Client: The target is a bacterial ATP-binding cassette domain-containing protein.

Target sequence: MRRRAPGARNLQRGRRGARVPPAGGGTDGRTAMSVIGLEQGGSADALLSVQDLKVHFRVPLGGYPWSPKGTLRAVDGVSFDVKRGETVGLVGESGCGKSTLARALIGLVPMTAGSVSWRGETVAPNHLRGTAMRREVQMIFQDPLASLDPRMTIEHIVAEPLVAHQPGIGRAEVRRRVVAMLERVGLNAHHMLRYPHEFSGGQCQRVGIARALISEPKLVICDEPVSALDVSIQAQIVNLLRDLQRELSLSYLFVAHDLAVVKAISQRVLVMYLGRVMEFGTRQDVYRVPQHPYTRALLDAAPTPEPARERARRPMLLAGEMPSPLNPPSGCAFRTRCPVAVDACAQDVPRPEVRRGSAARVACIRAGAD

Starting minibinder: MREIERLRRKYNRKFERLEPLYQRAFQGDPEALEEIQKAASRLTAEGYRELERLEARLRRRRR

Folding the sequences together gives this model.
């Protein structure tokens, strides 16, 4: 009933209304595979679709620049989609490739392999200039002061993307849209002639949000947008982002390592480990019935947040030695730390697939095989 | 086109220099990890702003 993956559900309501019994060749499933074959338009509903995306770096293996180079696989075959009006949360341990994925999607670092589709149309992510994706995707950063030019007033900072996208826009219209956006993010527009240093960290983040939204994007990539803020301010910013999502029909790709923050804002959650997808499904499936041993370990290792700063700074830690990203384990990358690993886990890289027990896509050959 | 490729190579080299530091911190130095994450975030924000400004200049020249 619920959690039929979008690809598992028929999109043609007219056919559902006129019930056609399965031909005599079927149980009610001529196998579920035949019914799922009606998924041939599924990507048309996705705002962003990412297929087998890779971002690799060439790094010296020794301490010298002339040392032989190895391949650091920061992102190594990630596939997912983002739907209109949806927040997809990206989670994983530090260094798992979340931010590198974000940088590739905004065109700042080159994609090594894979493909990207924007609103059903394949785009060249290494050549985004002039595309609809480039105009309709914006980014919110972890450190708002780094993204705000300190020599500019708040008005000019917020206006900059709008003027860049619409160079013929009149000054009065720019000001009206800046005032409206500042009020929408909960700032006093009378302070728009001030400079960034005259604002608190939370106010600067609201300015950064206003700057990102003024050009009317369809997708906003949020790269650790609350991790540098006090806990009470984090909740305010998360609530602001949720309100803006509803008001402006936005989609988010929300990168964070705090599982509580991701749970609060996300409809679907993508779990990454060593540059690969471990699990991708609804928030409910991922948090209530985690299928990948890595996902289970992350949720088990994430204690209830404490007010103490030392505990808030602590990364999510798992038992076992961390593999080298320069020489990741064969097959399932998590197998060297997995309490239920078997020899077969070392053979082939598991692909994220729907298995028994959850509608989530899970990259574990053990999932659902009780 | 060519200017955007130079900008991207500039930032790609900067991230290549940070990635080994990530690996050291990832393996056992959580305070270094936090500082490297902050540096990478600042670099990302600077690069994105520079990219936006470059694209705006190129758009104006074609007018």
């Amino acid at each position: 009933m619920r959690r039929r993956a979008p690809g598992a559900r028929n999109l043609q309501r007219g056919r559902r209304g006129a019930r056609v019994p399965p031909a005599g060749g079927g149980t009610d499933g001529r196998t579920a595979m035949s019914v799922i074959g009606l998924e041939q338009g599924g990507s048309a509903d996705a705002l962003l679709s990412v297929q087998d995306l890779k971002v690799h770096f060439r790094v010296p293996l020794g301490g010298y620049p002339w040392s032989p180079k190895g391949t650091l696989r920061a992102v190594d075959g990630v596939s997912f989609d983002v739907k209109r009006g949806e927040t997809v949360g990206l989670v994983g341990e530090s260094g798992c490739g979340k931010s590198t994925l974000a940088r590739a999607l905004i065109g700042l670092v080159p994609m090594t392999a894979g493909s990207v589709s924007w609103r059903g149309e394949t785009v060249a992510p290494n050549h985004l200039r002039g595309t609809a994706m480039r105009r309709e995707v914006q980014m919110i950063f972890q450190d708002p002061l780094a993204s705000l030019d300190p020599r500019m007033t708040i008005e000019h900072i917020v206006a900059e993307p709008l003027v860049a996208h619409q160079p013929g826009i009149g000054r009065a219209e720019v000001r009206r849209r800046v005032v409206a956006m500042l009020e929408r993010v909960g700032l006093n527009a009378h302070h728009m002639l001030r400079y960034p240093h005259e604002f608190s960290g939370g106010q600067c983040q609201r300015v950064g949000i206003a700057r990102a939204l003024i050009s009317e994007p369809k997708l906003v990539i949020c790269d650790e947008p609350v991790s540098a803020l006090d806990v009470s301010i984090q909740a305010q910013i998360v609530n602001l982002l949720r309100d803006l999502q509803r008001e402006l029909s936005l989609s988010y790709l929300f990168v964070a390592h705090d599982l509580a923050v991701v749970k609060a804002i996300s409809q679907r959650v993508l779990v990454m480990y060593l540059g690969r997808v471990m699990e991708f499904g609804t928030r409910q499936d991922v948090y209530r019935v985690p299928q990948h041993p890595y996902t289970r370990a992350l949720l088990d290792a994430a204690p209830t947040p404490e007010p103490a700063r030392e505990r808030a700074r602590r990364p999510m830690l798992l038992a076992g030695e961390m593999p080298s990203p320069l020489n990741p384990p064969s097959g399932c990358a998590f197998r060297t730390r997995c309490p239920v690993a078997v020899d077969a886990c070392a053979q082939d890289v598991p692909r994220p697939e729907v298995r028994r027990g959850s509608a989530a896509r899970v990259a574990c050959i053990r999932a659902g095989a009780d | 086109m060519r200017e955007i490729e130079r900008l991207r190579r500039k930032y790609n080299r900067k991230f290549e220099r940070l990635e080994p530091l990530y690996q050291r911190a990832f393996q056992g130095d959580p305070e270094a990890l936090e500082e490297i994450q902050k540096a990478a975030s600042r670099l990302t924000a600077e690069g994105y702003r520079e990219l936006e400004r470059l694209e705006a200049r190129l758009r104006r020249r074609r007018r």

Consultant: Every structure and outcome here is a prediction, and none rests on a binding measurement.

Client: What does R59L, near the end of the binder's second helix, do?

Consultant: It is predicted to boost binding. The arginine hydrogen-bonds to the backbone of target A164, whereas leucine rests against target P167. A nonpolar side chain plausibly suits that proline ring. This design becomes the template, the best so far, on which the next step builds.

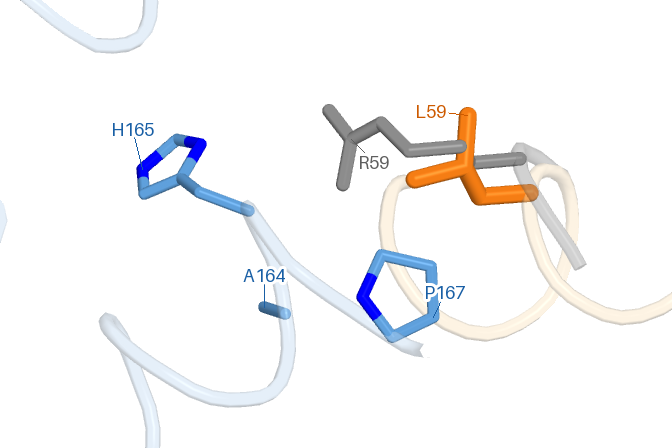
R59L near target A164, H165 and P167, with the old side chain gray, the new one orange and target residues blue. Each close-up shows one of several predicted models, with close polar atoms joined by dashes; the text goes by what most predictions agree on, which may be fewer bonds.

Client: And R2D, at the start of the first helix?

Consultant: By the model, that design is far less likely to bind. Neither residue holds a steady contact with the target. Elsewhere, binder F15 loses target F57 and other packing rearranges, but the contacts do not explain so large an effect. The template keeps R2.

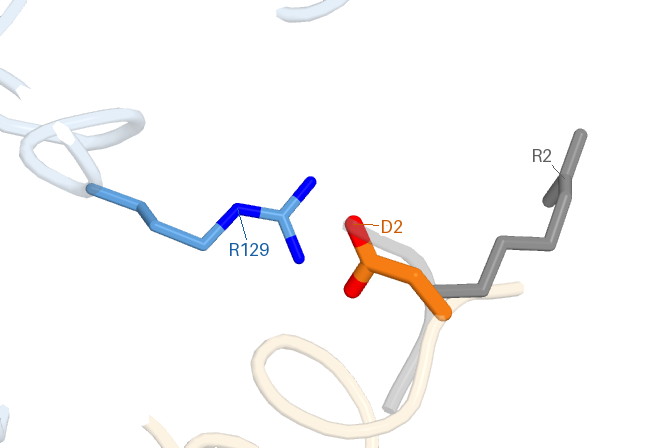
R2D, shown with target R129.

Client: What about F26H/A40M/E52W, spread over both helices?

Consultant: The combination is predicted to diminish binding sharply, so the template stands. In it, F26 lies against target G95, A40 grazes target R103, and E52 forms a salt bridge with target R211. The mutant has no reliable placement on the target, and the blame cannot be divided among its mutations.

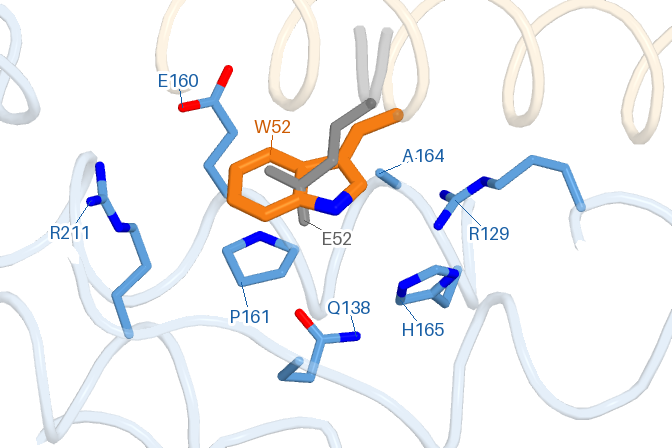
E52W among target Q138, E160, P161 and R211.

Client: How does Y48M, in the middle of the second helix, fare?

Consultant: Predicted binding is about unchanged. Tyrosine packs against target I106 and F141 and hydrogen-bonds to target Q138. Methionine gives up that bond, keeps both packing partners and adds target L108, so extra nonpolar contact may offset the loss. The template retains Y48.

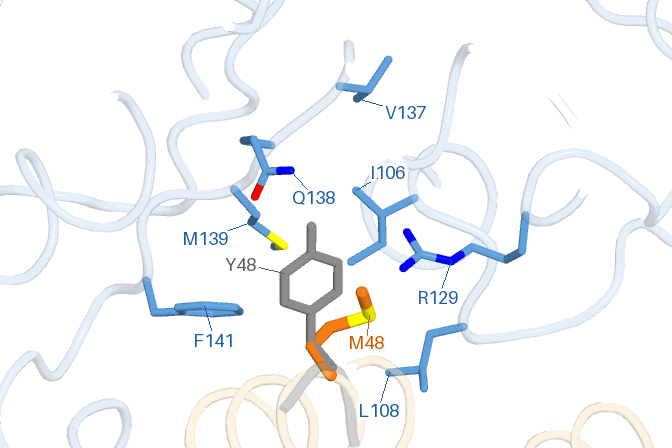
Y48M beside target I106, L108, Q138 and F141.

Client: Suppose the step is Y48Q/E52Q, on neighboring turns of that helix.

Consultant: Binding becomes much less likely, by the model, and neither mutation is kept. There is no trustworthy bound structure to inspect. Polar glutamine may be a poor partner for target I106 and F141, and a neutral residue 52 cannot keep the salt bridge to target R211, but both explanations are inferences.

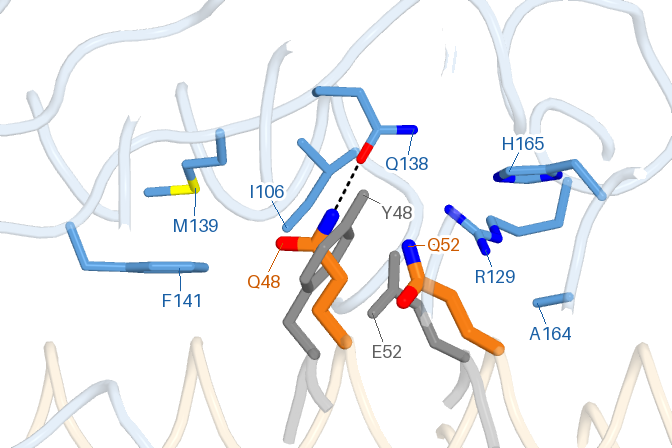
Y48Q/E52Q with target I106, Q138, F141 and A164.

Client: What happens with F26H/Y48M?

Consultant: This pair is predicted to diminish binding greatly and is dropped. The template's rings meet target G95 at one site and target I106 and F141 at the other, while the mutant's position is uncertain. Since Y48M alone is neutral, suspicion falls on F26H in this setting, or on the pairing.

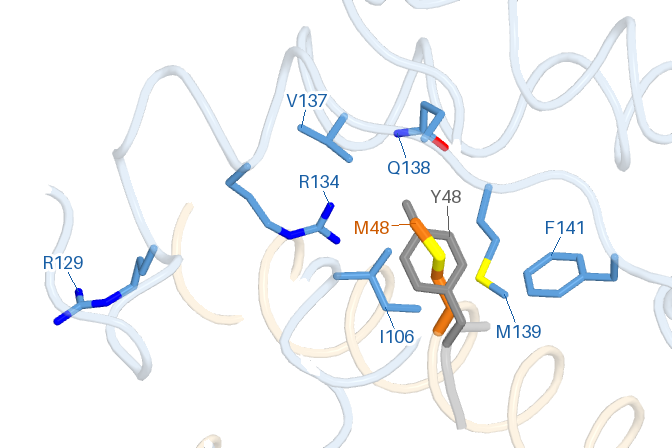
Y48M near target I106, R134, Q138 and F141.

Client: And L33D/Y48W, both in the second helix?

Consultant: The model makes it less likely to bind, so the template stays. Binder position 33 only brushes target S94 either way. Tryptophan keeps target I106 and F141 and leans on target R134 and Q138, but lacks tyrosine's hydrogen bond. The binder shifts, and its F15 loses target F57 and L108. The larger ring may displace it, though the aspartate could contribute.

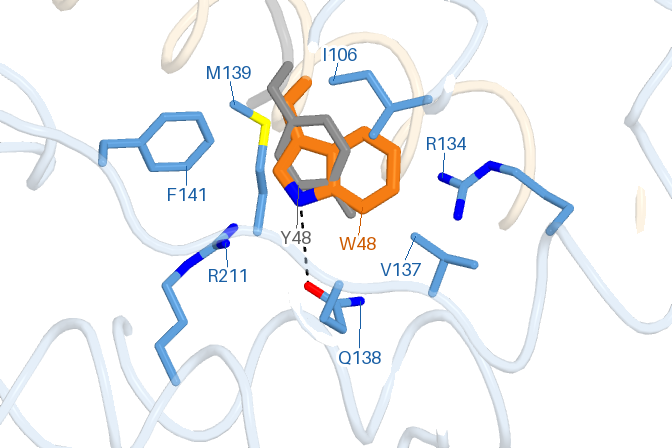
Y48W among target I106, R134, Q138 and F141.

Client: E52D shortens a side chain by one carbon. Does that matter?

Consultant: It is predicted to diminish binding severely. Glutamate pairs with target R211, while aspartate pairs with target R129 instead. The charge is the same, which suggests that reaching toward R211 matters more than simply having a salt bridge. The template is unchanged.

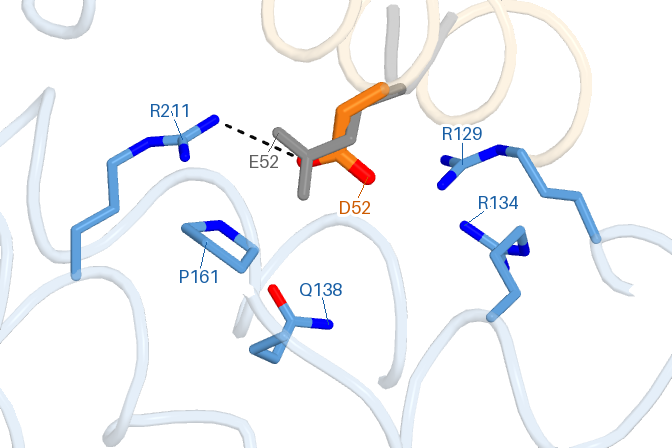
E52D with target R129, R134 and R211.

Client: What does E19I do in the first helix?

Consultant: The binder is less likely to bind, by the model, and E19 stays. Glutamate lies against target F57 and L72; isoleucine keeps L72 but trades F57 for target V59. Binder F15 also loses F57, and binder E55 loses its salt bridge to target R129. Those losses may outweigh the added hydrophobicity.

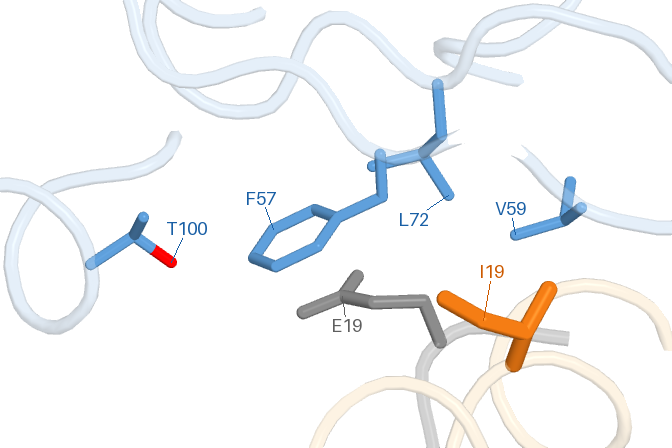
E19I beside target F57, V59, L72 and T100.

Client: How about F26H/K38R/E52W?

Consultant: Together they are predicted to boost binding, and all three enter the template. Tryptophan replaces the salt bridge with packing against target E160, P161 and R211, whose ring and aliphatic stretches can suit a broad aromatic face. Histidine moves from target G95 to S94, hydrogen-bonding to its backbone. R38 skims target D143, where lysine has no steady contact. F26H/E52W fares very differently alongside A40M, so M40 may be harmful or R38 helpful; no mutation is isolated.

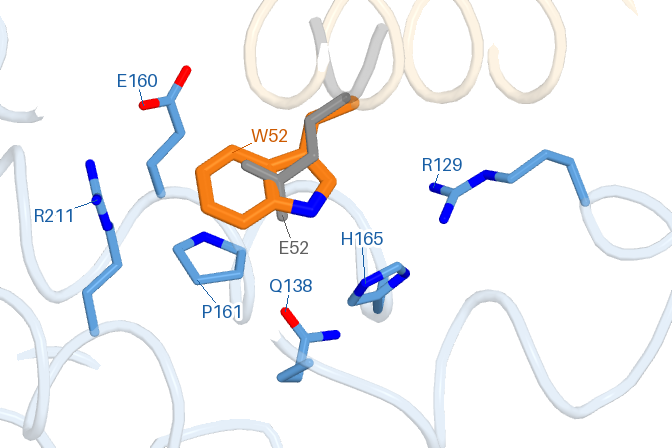
E52W among target E160, P161, H165 and R211.

Client: What comes of Q27A/S41N/W52Q, across the two helices?

Consultant: By the model, binding is far less likely, and the template holds. Binder position 27 stays in glancing contact with target E321. N41 turns a light touch on target Q142 into a hydrogen bond, and Q52 bonds to target Q138. However, the tryptophan's packing on target E160, P161 and R211 disappears, and the new polar contacts apparently do not compensate.

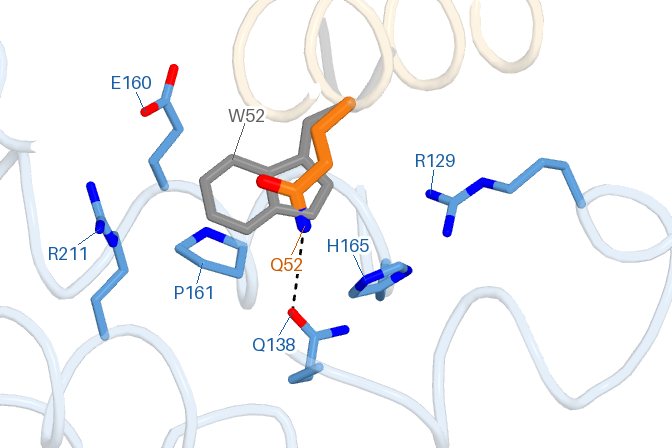
W52Q with target Q138, E160, P161 and R211.

Client: And R53H/L59R, toward the binder's C terminus?

Consultant: That step is predicted to diminish binding steeply and is discarded. In the template, R53 forms salt bridges with target D149 and E160, and L59 meets target P167. The mutant cannot be placed with confidence. Mostly neutral histidine probably serves those acids poorly, and L59R undoes an earlier gain.

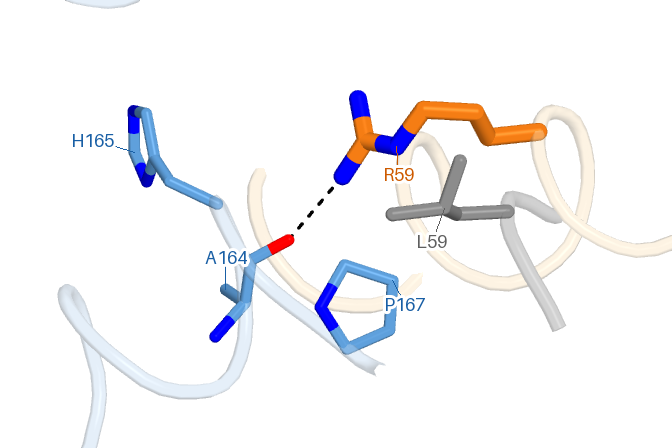
L59R near target A164, H165 and P167.

Client: What is the result for Q27N/Y48M?

Consultant: This design is more likely to bind, by the model, and becomes the template. Where glutamine hardly reaches target E321, the shorter asparagine packs against target E321 and M322 and hydrogen-bonds to the M322 backbone. Methionine again exchanges tyrosine's hydrogen bonding for contact with target L108, and binder E19 gains a salt bridge to target R103. Y48M alone is neutral on an earlier template, which hints at Q27N without proving it responsible.

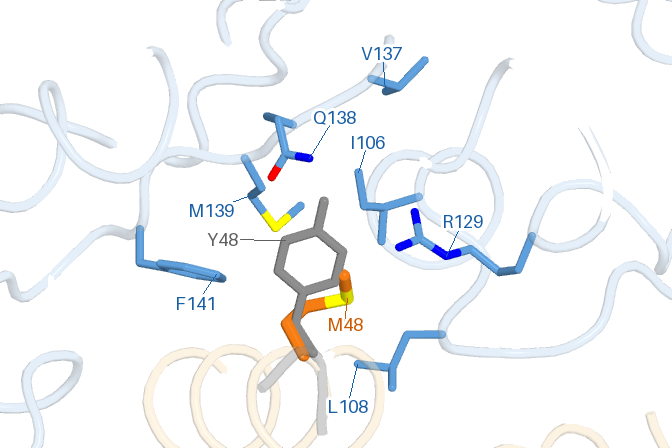
Y48M beside target I106, L108, V137 and F141.

Client: Does E34D, early in the second helix, change anything?

Consultant: It leaves predicted binding essentially where it is. Neither acid has a lasting contact with the target, so length plausibly matters little here. Elsewhere, binder W52 gains target A164 and binder R8 loses target P110. The template keeps E34.

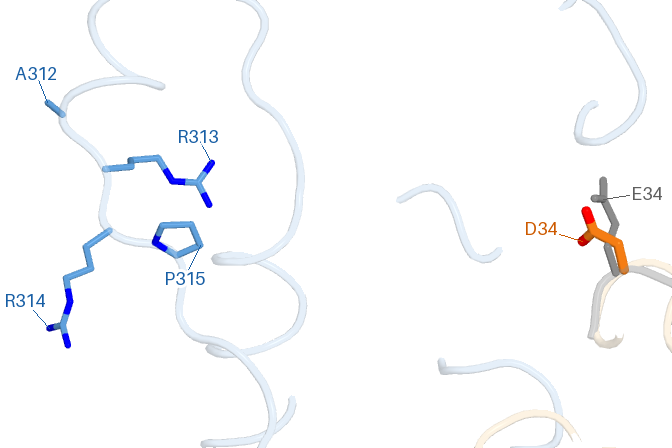
E34D with target A312, R313, R314 and P315.

Client: What about H26R/A40E/R49K, which involves several charges?

Consultant: It is predicted to diminish binding and is not carried forward. R26 lies against target S324 and P325, abandoning histidine's bond to target S94. K49 keeps a salt bridge to target D149 but only packs against target E160, whereas arginine bridges both. E40 turns alanine's slight contact with target R103 into a salt bridge, while binder E19 loses that same partner, along with target F57 and T100. The two glutamates may compete for one arginine.

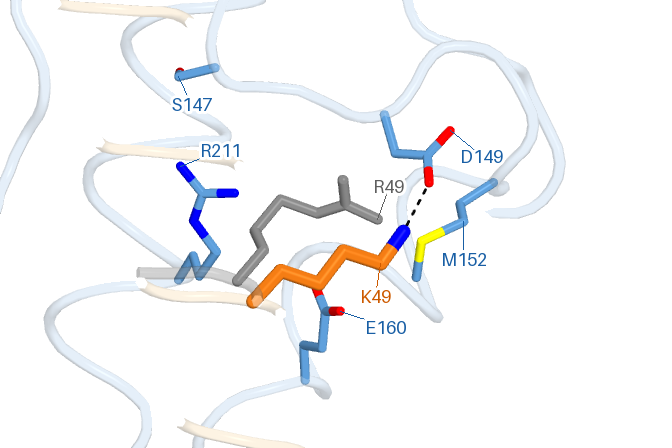
R49K among target S147, D149, E160 and R211.

Client: How does E34D/A40T/M48F, all in the second helix, turn out?

Consultant: The model finds it much less likely to bind, with no dependable bound arrangement, so the template remains. E34D alone is neutral, which points toward the other two. Threonine may crowd target R103, or rigid phenylalanine may fit target I106, L108 and F141 less readily than flexible methionine.

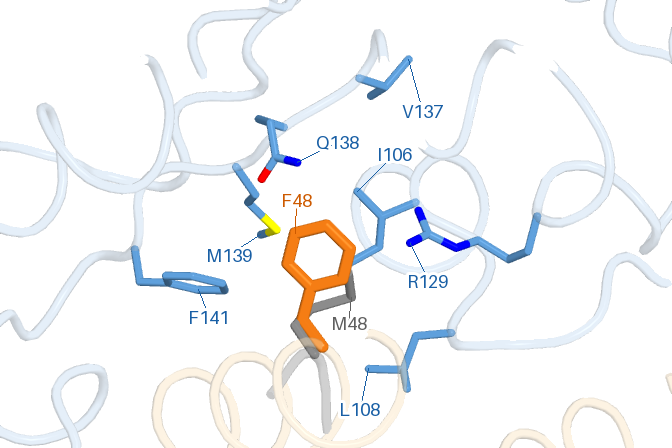
M48F beside target I106, L108 and F141.

Client: And W52Y/E55A/R63S, running out to the binder's tail?

Consultant: These mutations are predicted to diminish binding heavily, and none is kept. Tyrosine hydrogen-bonds to target Q138 and meets target P161 and A164, but lacks tryptophan's contacts with target E160 and R211. Alanine removes the salt bridge to target R129, and serine loses a faint contact with target P167 and G168. The binder shifts, and its Q23 loses target M322 and P323. Lost anchoring at 52 and 55 is a plausible cause.

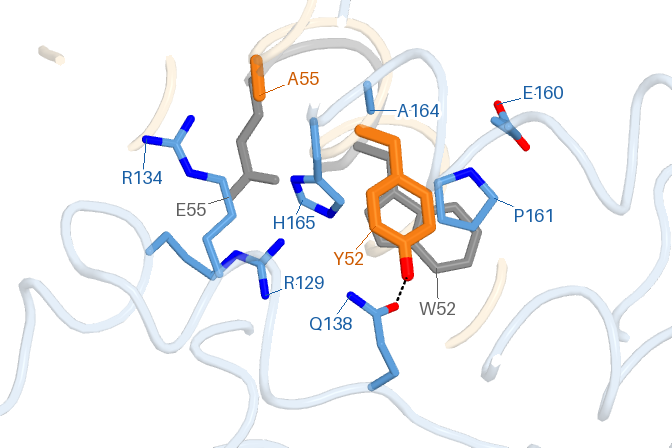
W52Y/E55A with target R129, R134, Q138, E160 and P161.

Client: Which design is best overall?

Consultant: The template carrying F26H/Q27N/K38R/Y48M/E52W/R59L. By the model, it is far more likely to bind than the starting design, and its interface is predicted with confidence.

Final sequence: MREIERLRRKYNRKFERLEPLYQRAHNGDPEALEEIQRAASRLTAEGMRELWRLEARLLRRRR

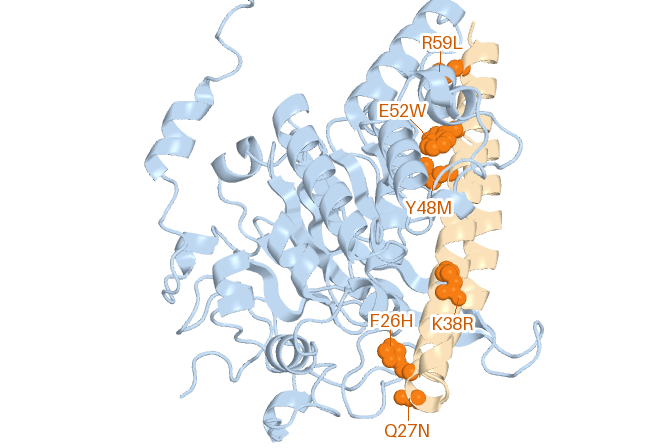
The whole final complex, with the target pale blue, the binder pale orange and side chains that differ from the start as orange spheres.

Client: So what does this target want from a binder?

Consultant: Along the second helix, the predictions favor nonpolar packing flanked by complementary charges. That means methionine or tyrosine at 48 against target I106 and F141, tryptophan at 52 across target E160, P161 and R211, and leucine at 59 against target P167. Binder R49 and R53 pair with target D149 and E160, and binder E55 with target R129.

On the first helix, they favor F15 against target F57 and L108, glutamate at 19 beside target T100 and R103, and H26 and N27 bonding to the backbone of target S94 and M322. Several of these preferences rest on contacts or combined mutations, so they are less certain than the one for leucine at 59.

The predictions disfavor aspartate at 2, isoleucine at 19 and residues at 52 that lose target R211. More tentatively, they argue against enlarging binder A40, placing glutamine, tryptophan or phenylalanine at 48, and removing the charges at 53 and 55.